Scientist: The target is alanine--glyoxylate transaminase from Teladorsagia circumcincta.

Target sequence: MSDSREGLQYLFKTKSNYTFAVSGTGHAGMECALVNLLERGDVFLVVEIGIWGKRAADLGSRMGATVHTVTAPHGQAVEKEAIEEALAKYKPAVLFVCHGESSTGVQQPLDGLGEACARHGTLLLVDTVASIGGAEFRMDEWGVDCVYAATQKVLNAPPGLAPISFSDKAV

Starting minibinder: QHYFDRRLRRVRSLFDFFRDRADFSLLSVAASILNLIADLLSKAKKKGDDSFSDEDRKRLRFYFRMFMKMYRWFMDELEEEEEEQ

Colleague: All the structures and binding effects we discuss are computed, not measured.

Scientist: Are the binder edits S28D, R59K, D76W and E80M tolerated without loss of affinity?

Colleague: No, predicted affinity falls, so the starting sequence remains the working design. Position 28 loses its hydrogen bond to the backbone of target S23, and positions 76 and 80 give up salt bridges to target R40. K59, like the arginine, lies against target N17 and Y18, near the positive R5. The lost polar contacts may be responsible, but no edit is isolated.

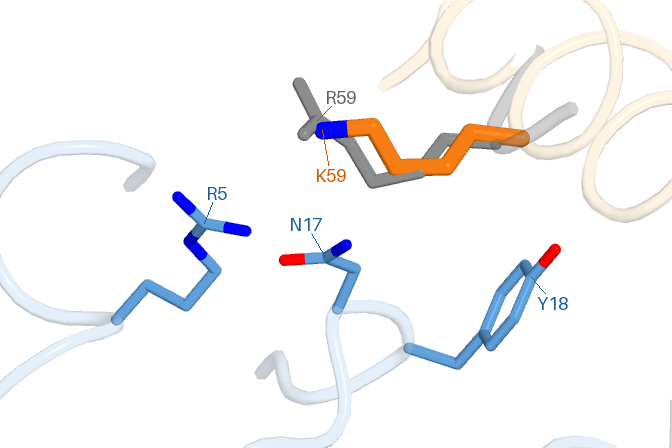
R59K beside target R5, N17 and Y18, with the old side chain gray, the new one orange and target residues blue. Each close-up shows one of several predicted models, with close polar atoms joined by dashes; some don't hold up in repeat predictions, and the text doesn't count them.

Scientist: How does a design with K43E and F62E bind by comparison?

Colleague: More weakly, the predictions say. In the binder's third helix, F62 nestles among target Y18, F20, F166 and V171, while glutamate reaches only Y18 and V171. A charge probably suits this hydrophobic patch poorly. Neither residue at 43 makes steady contact here, though that edit may contribute.

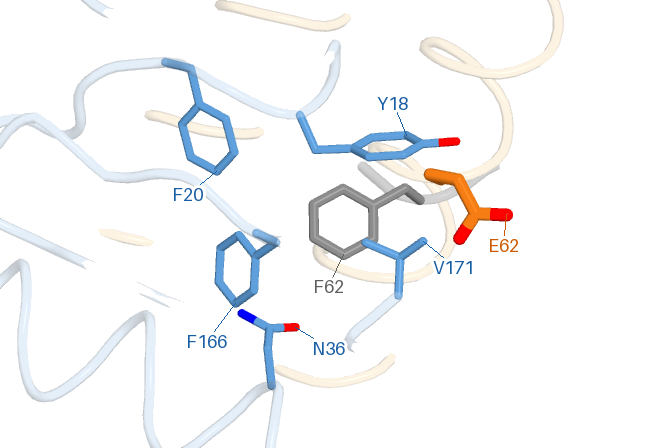
F62E with target Y18, F20, N36, F166 and V171.

Scientist: Are H2S and M66L likely to make the binder stickier?

Colleague: Yes, it is predicted to be stickier, and both edits enter the working design. Position 2 has no steady target contact. M66 touches target F20 and N36, whereas leucine keeps only N36. Meanwhile, binder F62 gains target N36 and binder L26 gains target E31. The less flexible leucine may help its neighbours settle, though the edits aren't separated.

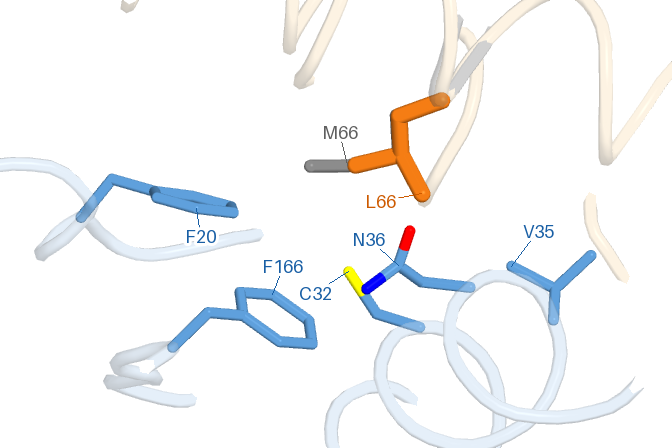
M66L with target F20, C32, V35, N36 and F166.

Scientist: Do S32A and L40Y strengthen the binder's hold?

Colleague: No, modelled binding gets much weaker. S32, in the binder's second helix, rests on target V22 and hydrogen-bonds to the backbone of target S23. Alanine touches both but has no hydroxyl for that bond, a plausible cause. Position 40 makes no steady contact, although a bulky tyrosine could disturb the binder itself.

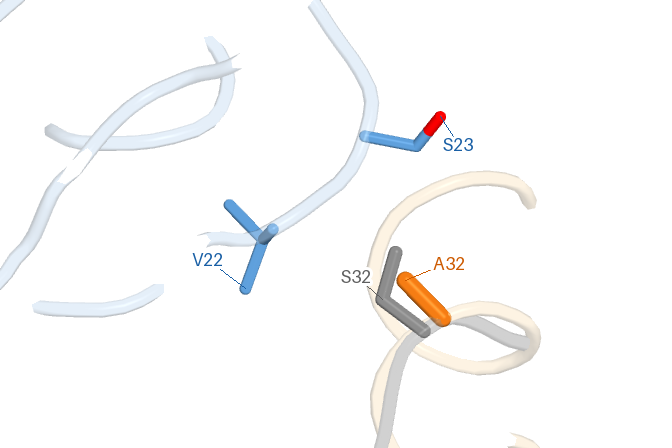
S32A with target V22 and S23.

Scientist: Can the binder take D20E and S25T without losing affinity?

Colleague: Yes, computed affinity is about unchanged, and the working design stays as it is. Binder loop position 20 has no steady target contact. S25 only grazes target E31, while threonine, with its extra methyl, meets target H27, A28 and E31. Binder L26 loses its contact with that glutamate, perhaps offsetting any gain.

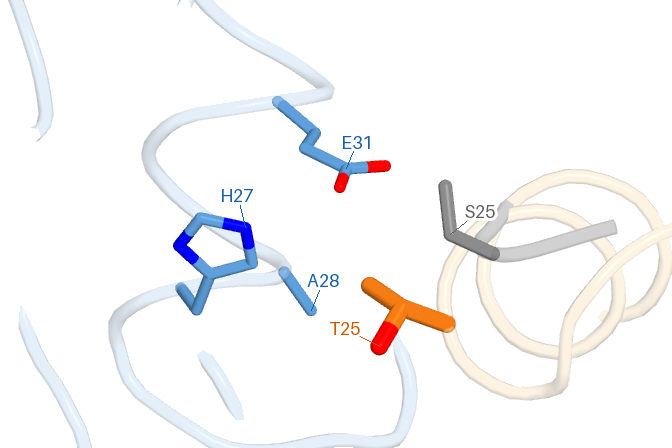
S25T with target H27, A28 and E31, the old binder laid onto the new pose.

Scientist: How does the variant with E55D and D76E compare?

Colleague: It is expected to bind about as well, so neither edit is kept. The shorter D55 retains the hydrogen bond to target N17 and adds a salt bridge to target R5. However, binder R59 loses target N17, and E76 only brushes target R40, which the aspartate lay against. Both edits preserve charge, and their effects may balance.

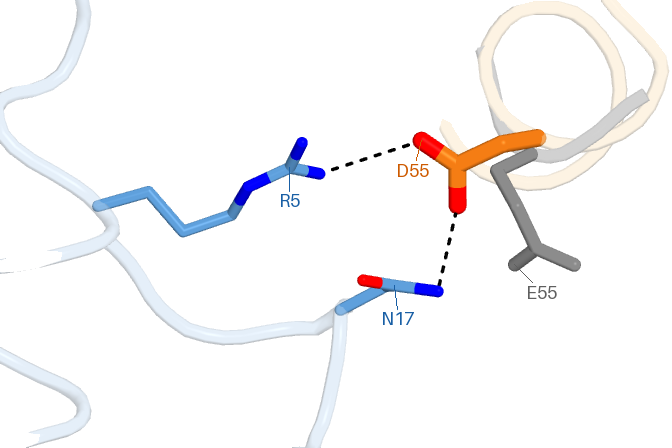
E55D with target R5 and N17.

Scientist: Would L36D and R59F make it stickier?

Colleague: No, less sticky in the prediction. Binder L36 leans on target F20, and aspartate gives up that hydrophobic contact. F59 removes the positive charge near target R5 and touches target Y18 and F20, but leaves N17. Binder S28, V29 and S32 also lose contacts, suggesting that the second helix sits less well.

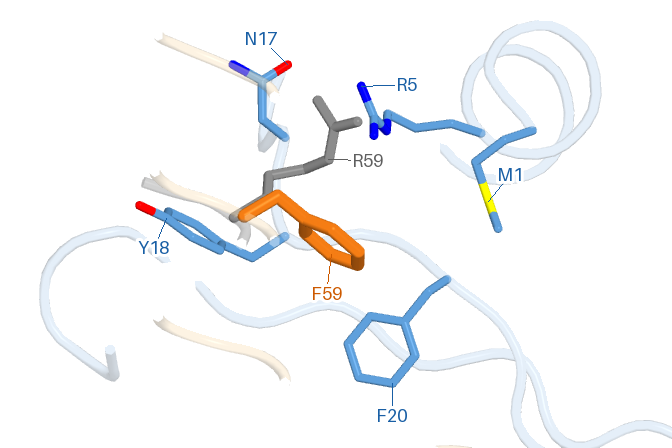
R59F with target M1, R5, N17, Y18 and F20.

Scientist: Do L40F, K43F, R59Q and D76E tighten its hold?

Colleague: No, predicted binding weakens. Q59 replaces the like-charge pairing with a hydrogen bond to target R5, but loses target N17. E76 forms a salt bridge to target R40 as binder E80 loses its own. Neither new phenylalanine makes steady contact, whereas binder K43 touches target M1 in the working design. Relieving a likely repulsion doesn't rescue this combination.

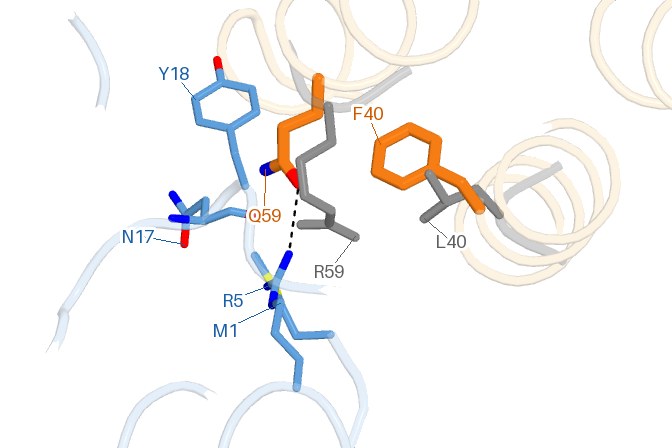
R59Q and L40F with target M1, R5, N17 and Y18.

Scientist: Are S28V, V29L, D56E and E80K tolerated?

Colleague: Yes, with modelled affinity about the same, though none is carried forward. V28 still touches target S23 without hydrogen-bonding to it, while binder S32 gains a bond there. L29 keeps target C32 and exchanges A28 for V22 and E31. K80 trades the salt bridge to target R40 for a nearby like charge and a hydrogen bond to the backbone of target R62. Position 56 has no steady contact. The old bonds at 28 and 80 thus look replaceable.

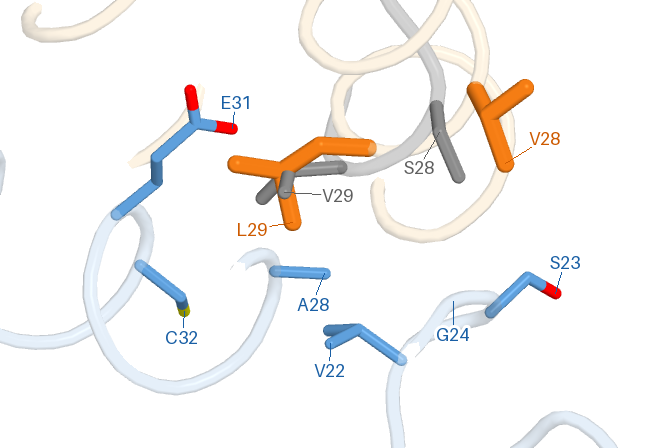
V29L and S28V with target V22, S23, G24, A28, E31 and C32.

Scientist: How does it bind with L26K and K43L?

Colleague: More weakly than the working design, by prediction. Binder L26 lies against target E31, and lysine makes no steady contact despite its complementary charge. L43 loses target M1. Farther off, the salt bridges from binder R72 to target E39 and from binder E80 to target R40 disappear. Either edit could be responsible.

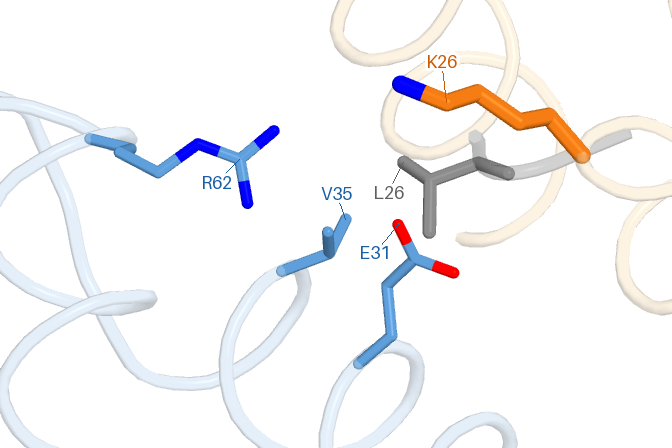
L26K with target E31, V35 and R62.

Scientist: Are D56W, K58Y, Y63K and R72K likely to add stickiness?

Colleague: No, the design is predicted to be far less sticky, and its placement is too uncertain to read new contacts. In the working design, Y63 rests on target F20, R72 pairs with target E39, K58 grazes target Y18 and D56 has no steady partner. Putting a charge beside the F20 ring is one suspect among these edits.

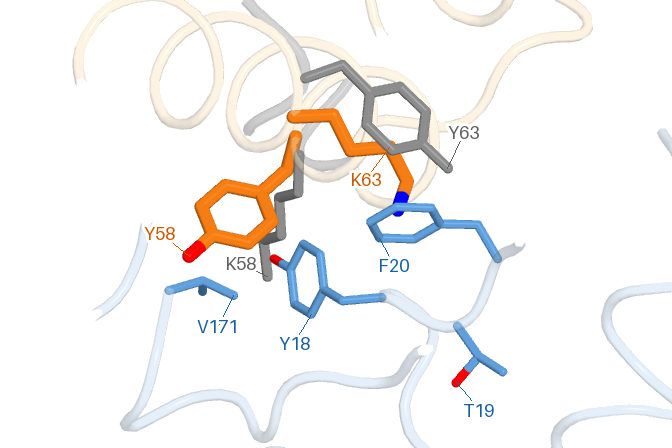
K58Y and Y63K with target Y18, T19, F20 and V171, the variant laid onto the earlier design's pose.

Scientist: Do L36V, E55Q, R59H and E80D strengthen binding?

Colleague: No, computed binding is much weaker. Q55 loses the hydrogen bond to target N17, though H59 bonds to that residue's backbone. The shorter D80 no longer reaches target R40. V36 still touches target F20, but binder F62 slips off that ring, and binder R72 loses target E39. These scattered losses may add up.

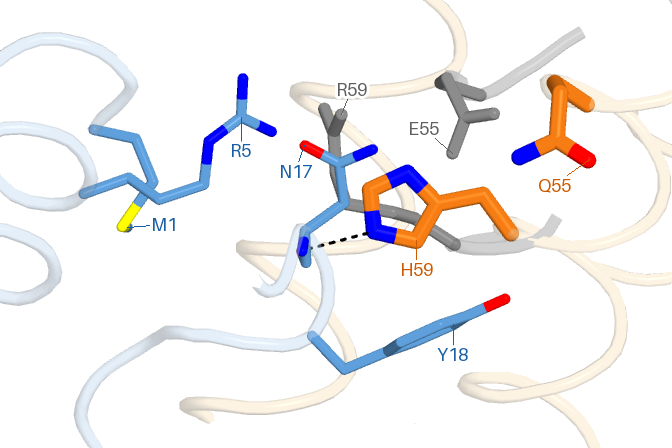
R59H and E55Q with target M1, R5, N17 and Y18.

Scientist: Is affinity preserved with S25T and K43A?

Colleague: No, some predicted affinity is lost. This time threonine, like serine, only skims target E31, while A43 loses the lysine's contact with target M1. Since S25T was tolerated alongside D20E, K43A is the likelier cause, although that small contact may not be the whole explanation.

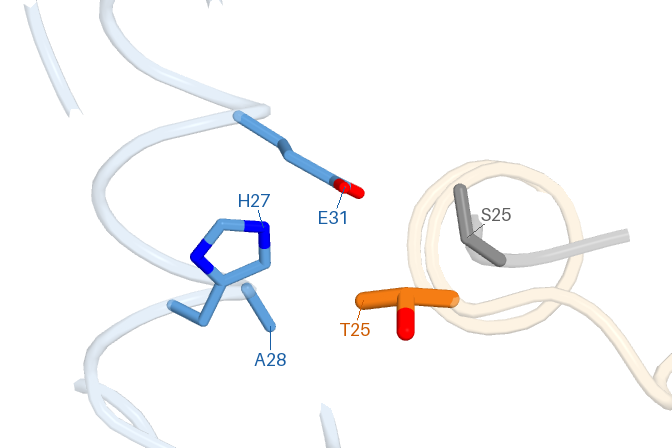
S25T with target H27, A28 and E31, the old binder laid onto the new pose.

Scientist: How does a design carrying M70L and E77R compare?

Colleague: It is predicted to bind more tightly and becomes the working design. L70 keeps the methionine's contact with target V35. E77 only brushes target R62, whereas arginine forms a salt bridge with target E31. Binder I33 and L66 gain contacts with target F20 and C32 respectively, although binder E80 loses its bridge to target R40. The new charge pair and closer hydrophobic fit could both help.

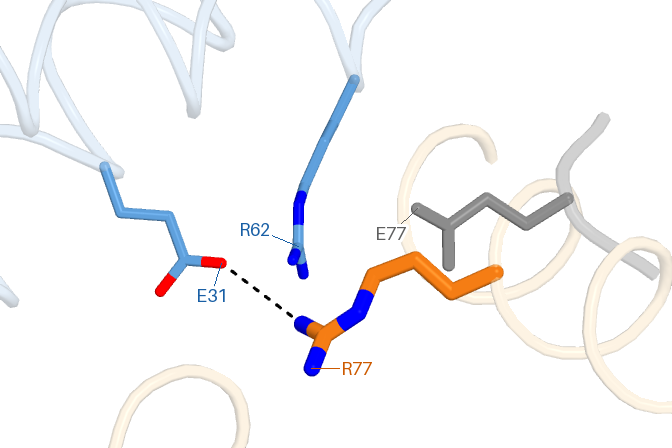
E77R with target E31 and R62.

Scientist: Would E55R and Y63V make the binder stickier?

Colleague: No, far less sticky in the model. Here E55 forms a salt bridge with target R5 and a hydrogen bond with target N17. Arginine loses both and brings positive charge to an already positive spot. Valine at 63 appears too short to reach target F20 as tyrosine does. Both changes plausibly hurt.

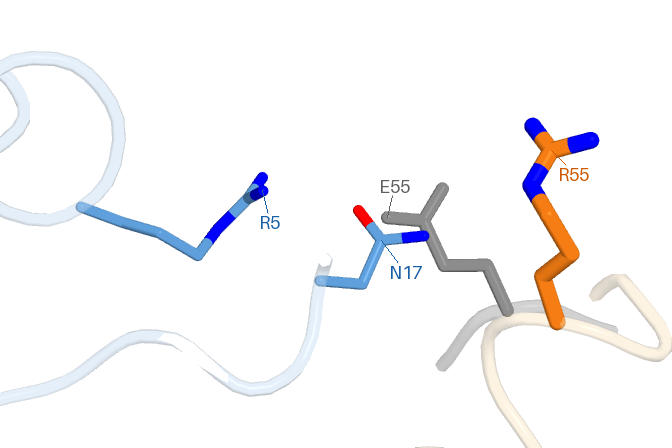
E55R with target R5 and N17.

Scientist: Do L26R and I33K improve its grip?

Colleague: No, predicted binding is much weaker, with no reliable placement on the target. In the working design, L26 only grazes target E31, while I33 sits against target F20. Burying a lysine there would probably be costly, but the new contacts are unknown and L26R may share the blame.

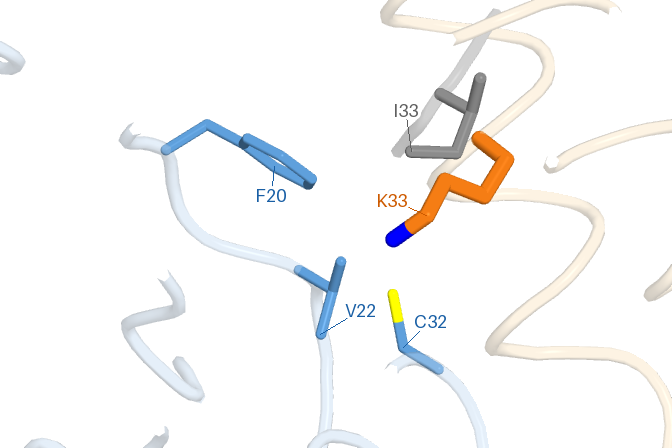
I33K with target F20, V22 and C32.

Scientist: Does the binder tolerate V29I, Y63F, F74M and E80Q?

Colleague: Yes, predicted affinity even improves, and all four join the working design. I29 meets target V22, A28 and C32 as valine does, perhaps filling the space better. F63 keeps target F20, so the tyrosine's hydroxyl seems unnecessary. Q80 hydrogen-bonds to the backbone of target R62, a residue the glutamate only brushes. Position 74 has no steady contact, and binder S25 loses a hydrogen bond to target E31. No single edit can be credited.

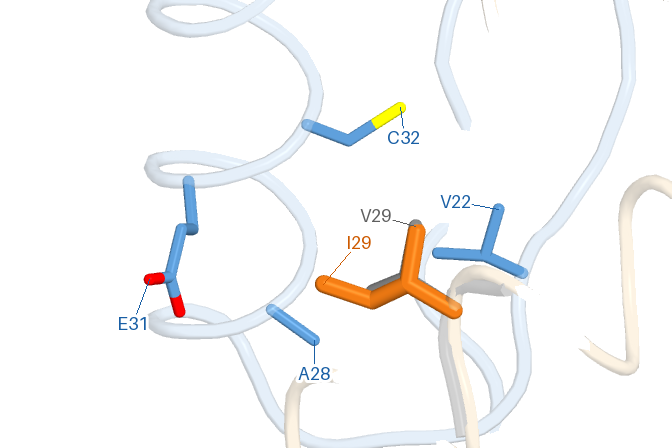
V29I with target V22, A28, E31 and C32.

Scientist: How does it bind with I29M, L66F, L70A and D76A?

Colleague: Much more weakly, according to the prediction, so these edits are dropped. M29 keeps only target C32, A70 scarcely reaches target V35, and A76 loses the salt bridge to target R40. The larger F66 adds target V35 to the leucine's contacts, but binder I33 leaves target F20 and binder K69 loses a hydrogen bond to target N36. The ring may crowd its neighbours while the alanines leave gaps.

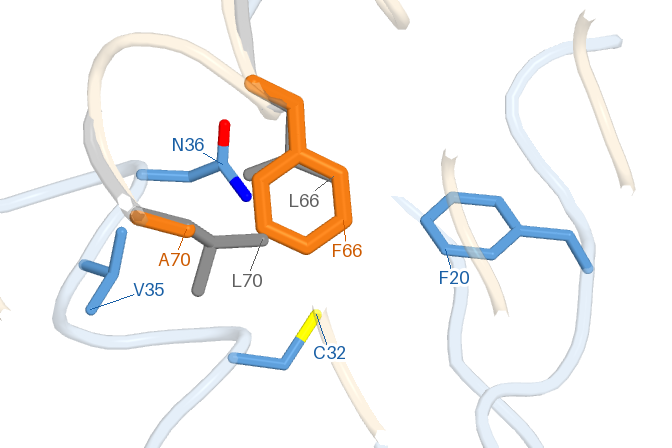
L66F and L70A with target F20, C32, V35 and N36.

Scientist: Which design is best overall?

Colleague: The one carrying H2S, V29I, Y63F, M66L, M70L, F74M, E77R and E80Q. It is predicted to bind far better than the start, with a confidently modelled interface.

Final sequence: QSYFDRRLRRVRSLFDFFRDRADFSLLSIAASILNLIADLLSKAKKKGDDSFSDEDRKRLRFFFRLFMKLYRWMMDRLEQEEEEQ

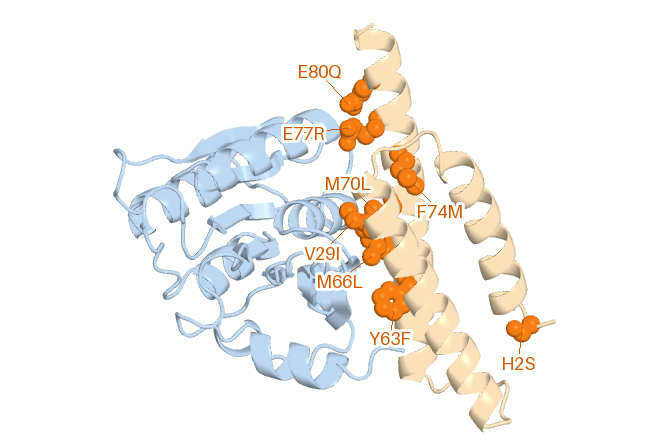
The final complex, with the target pale blue, the binder pale orange and side chains that differ from the start as orange spheres.

Scientist: What does this target want from a binder?

Colleague: The predictions favor a hydrophobic centre, with binder I33, L36, F62, F63 and L66 around target F20. Binder I29 fits against target V22, A28 and C32, while binder L70 and W73 cover target V35. Beside them, binder S32 supplies a hydroxyl to the backbone of target S23.

Around the edge, they favor matched polar groups: an acid at binder 55 near target R5 and N17, binder K69 with target N36 and E39, binder D76 with target R40, binder R77 with target E31, and binder Q80 with the backbone of target R62. Binder K43 and R59 seem worth keeping, since every design replacing either fared worse.

They disfavor charges at binder 33, 36, 62 or 63, a positive residue at 26 or 55, and much smaller side chains at 63 or 70. Because the edits came in groups, each preference remains an inference.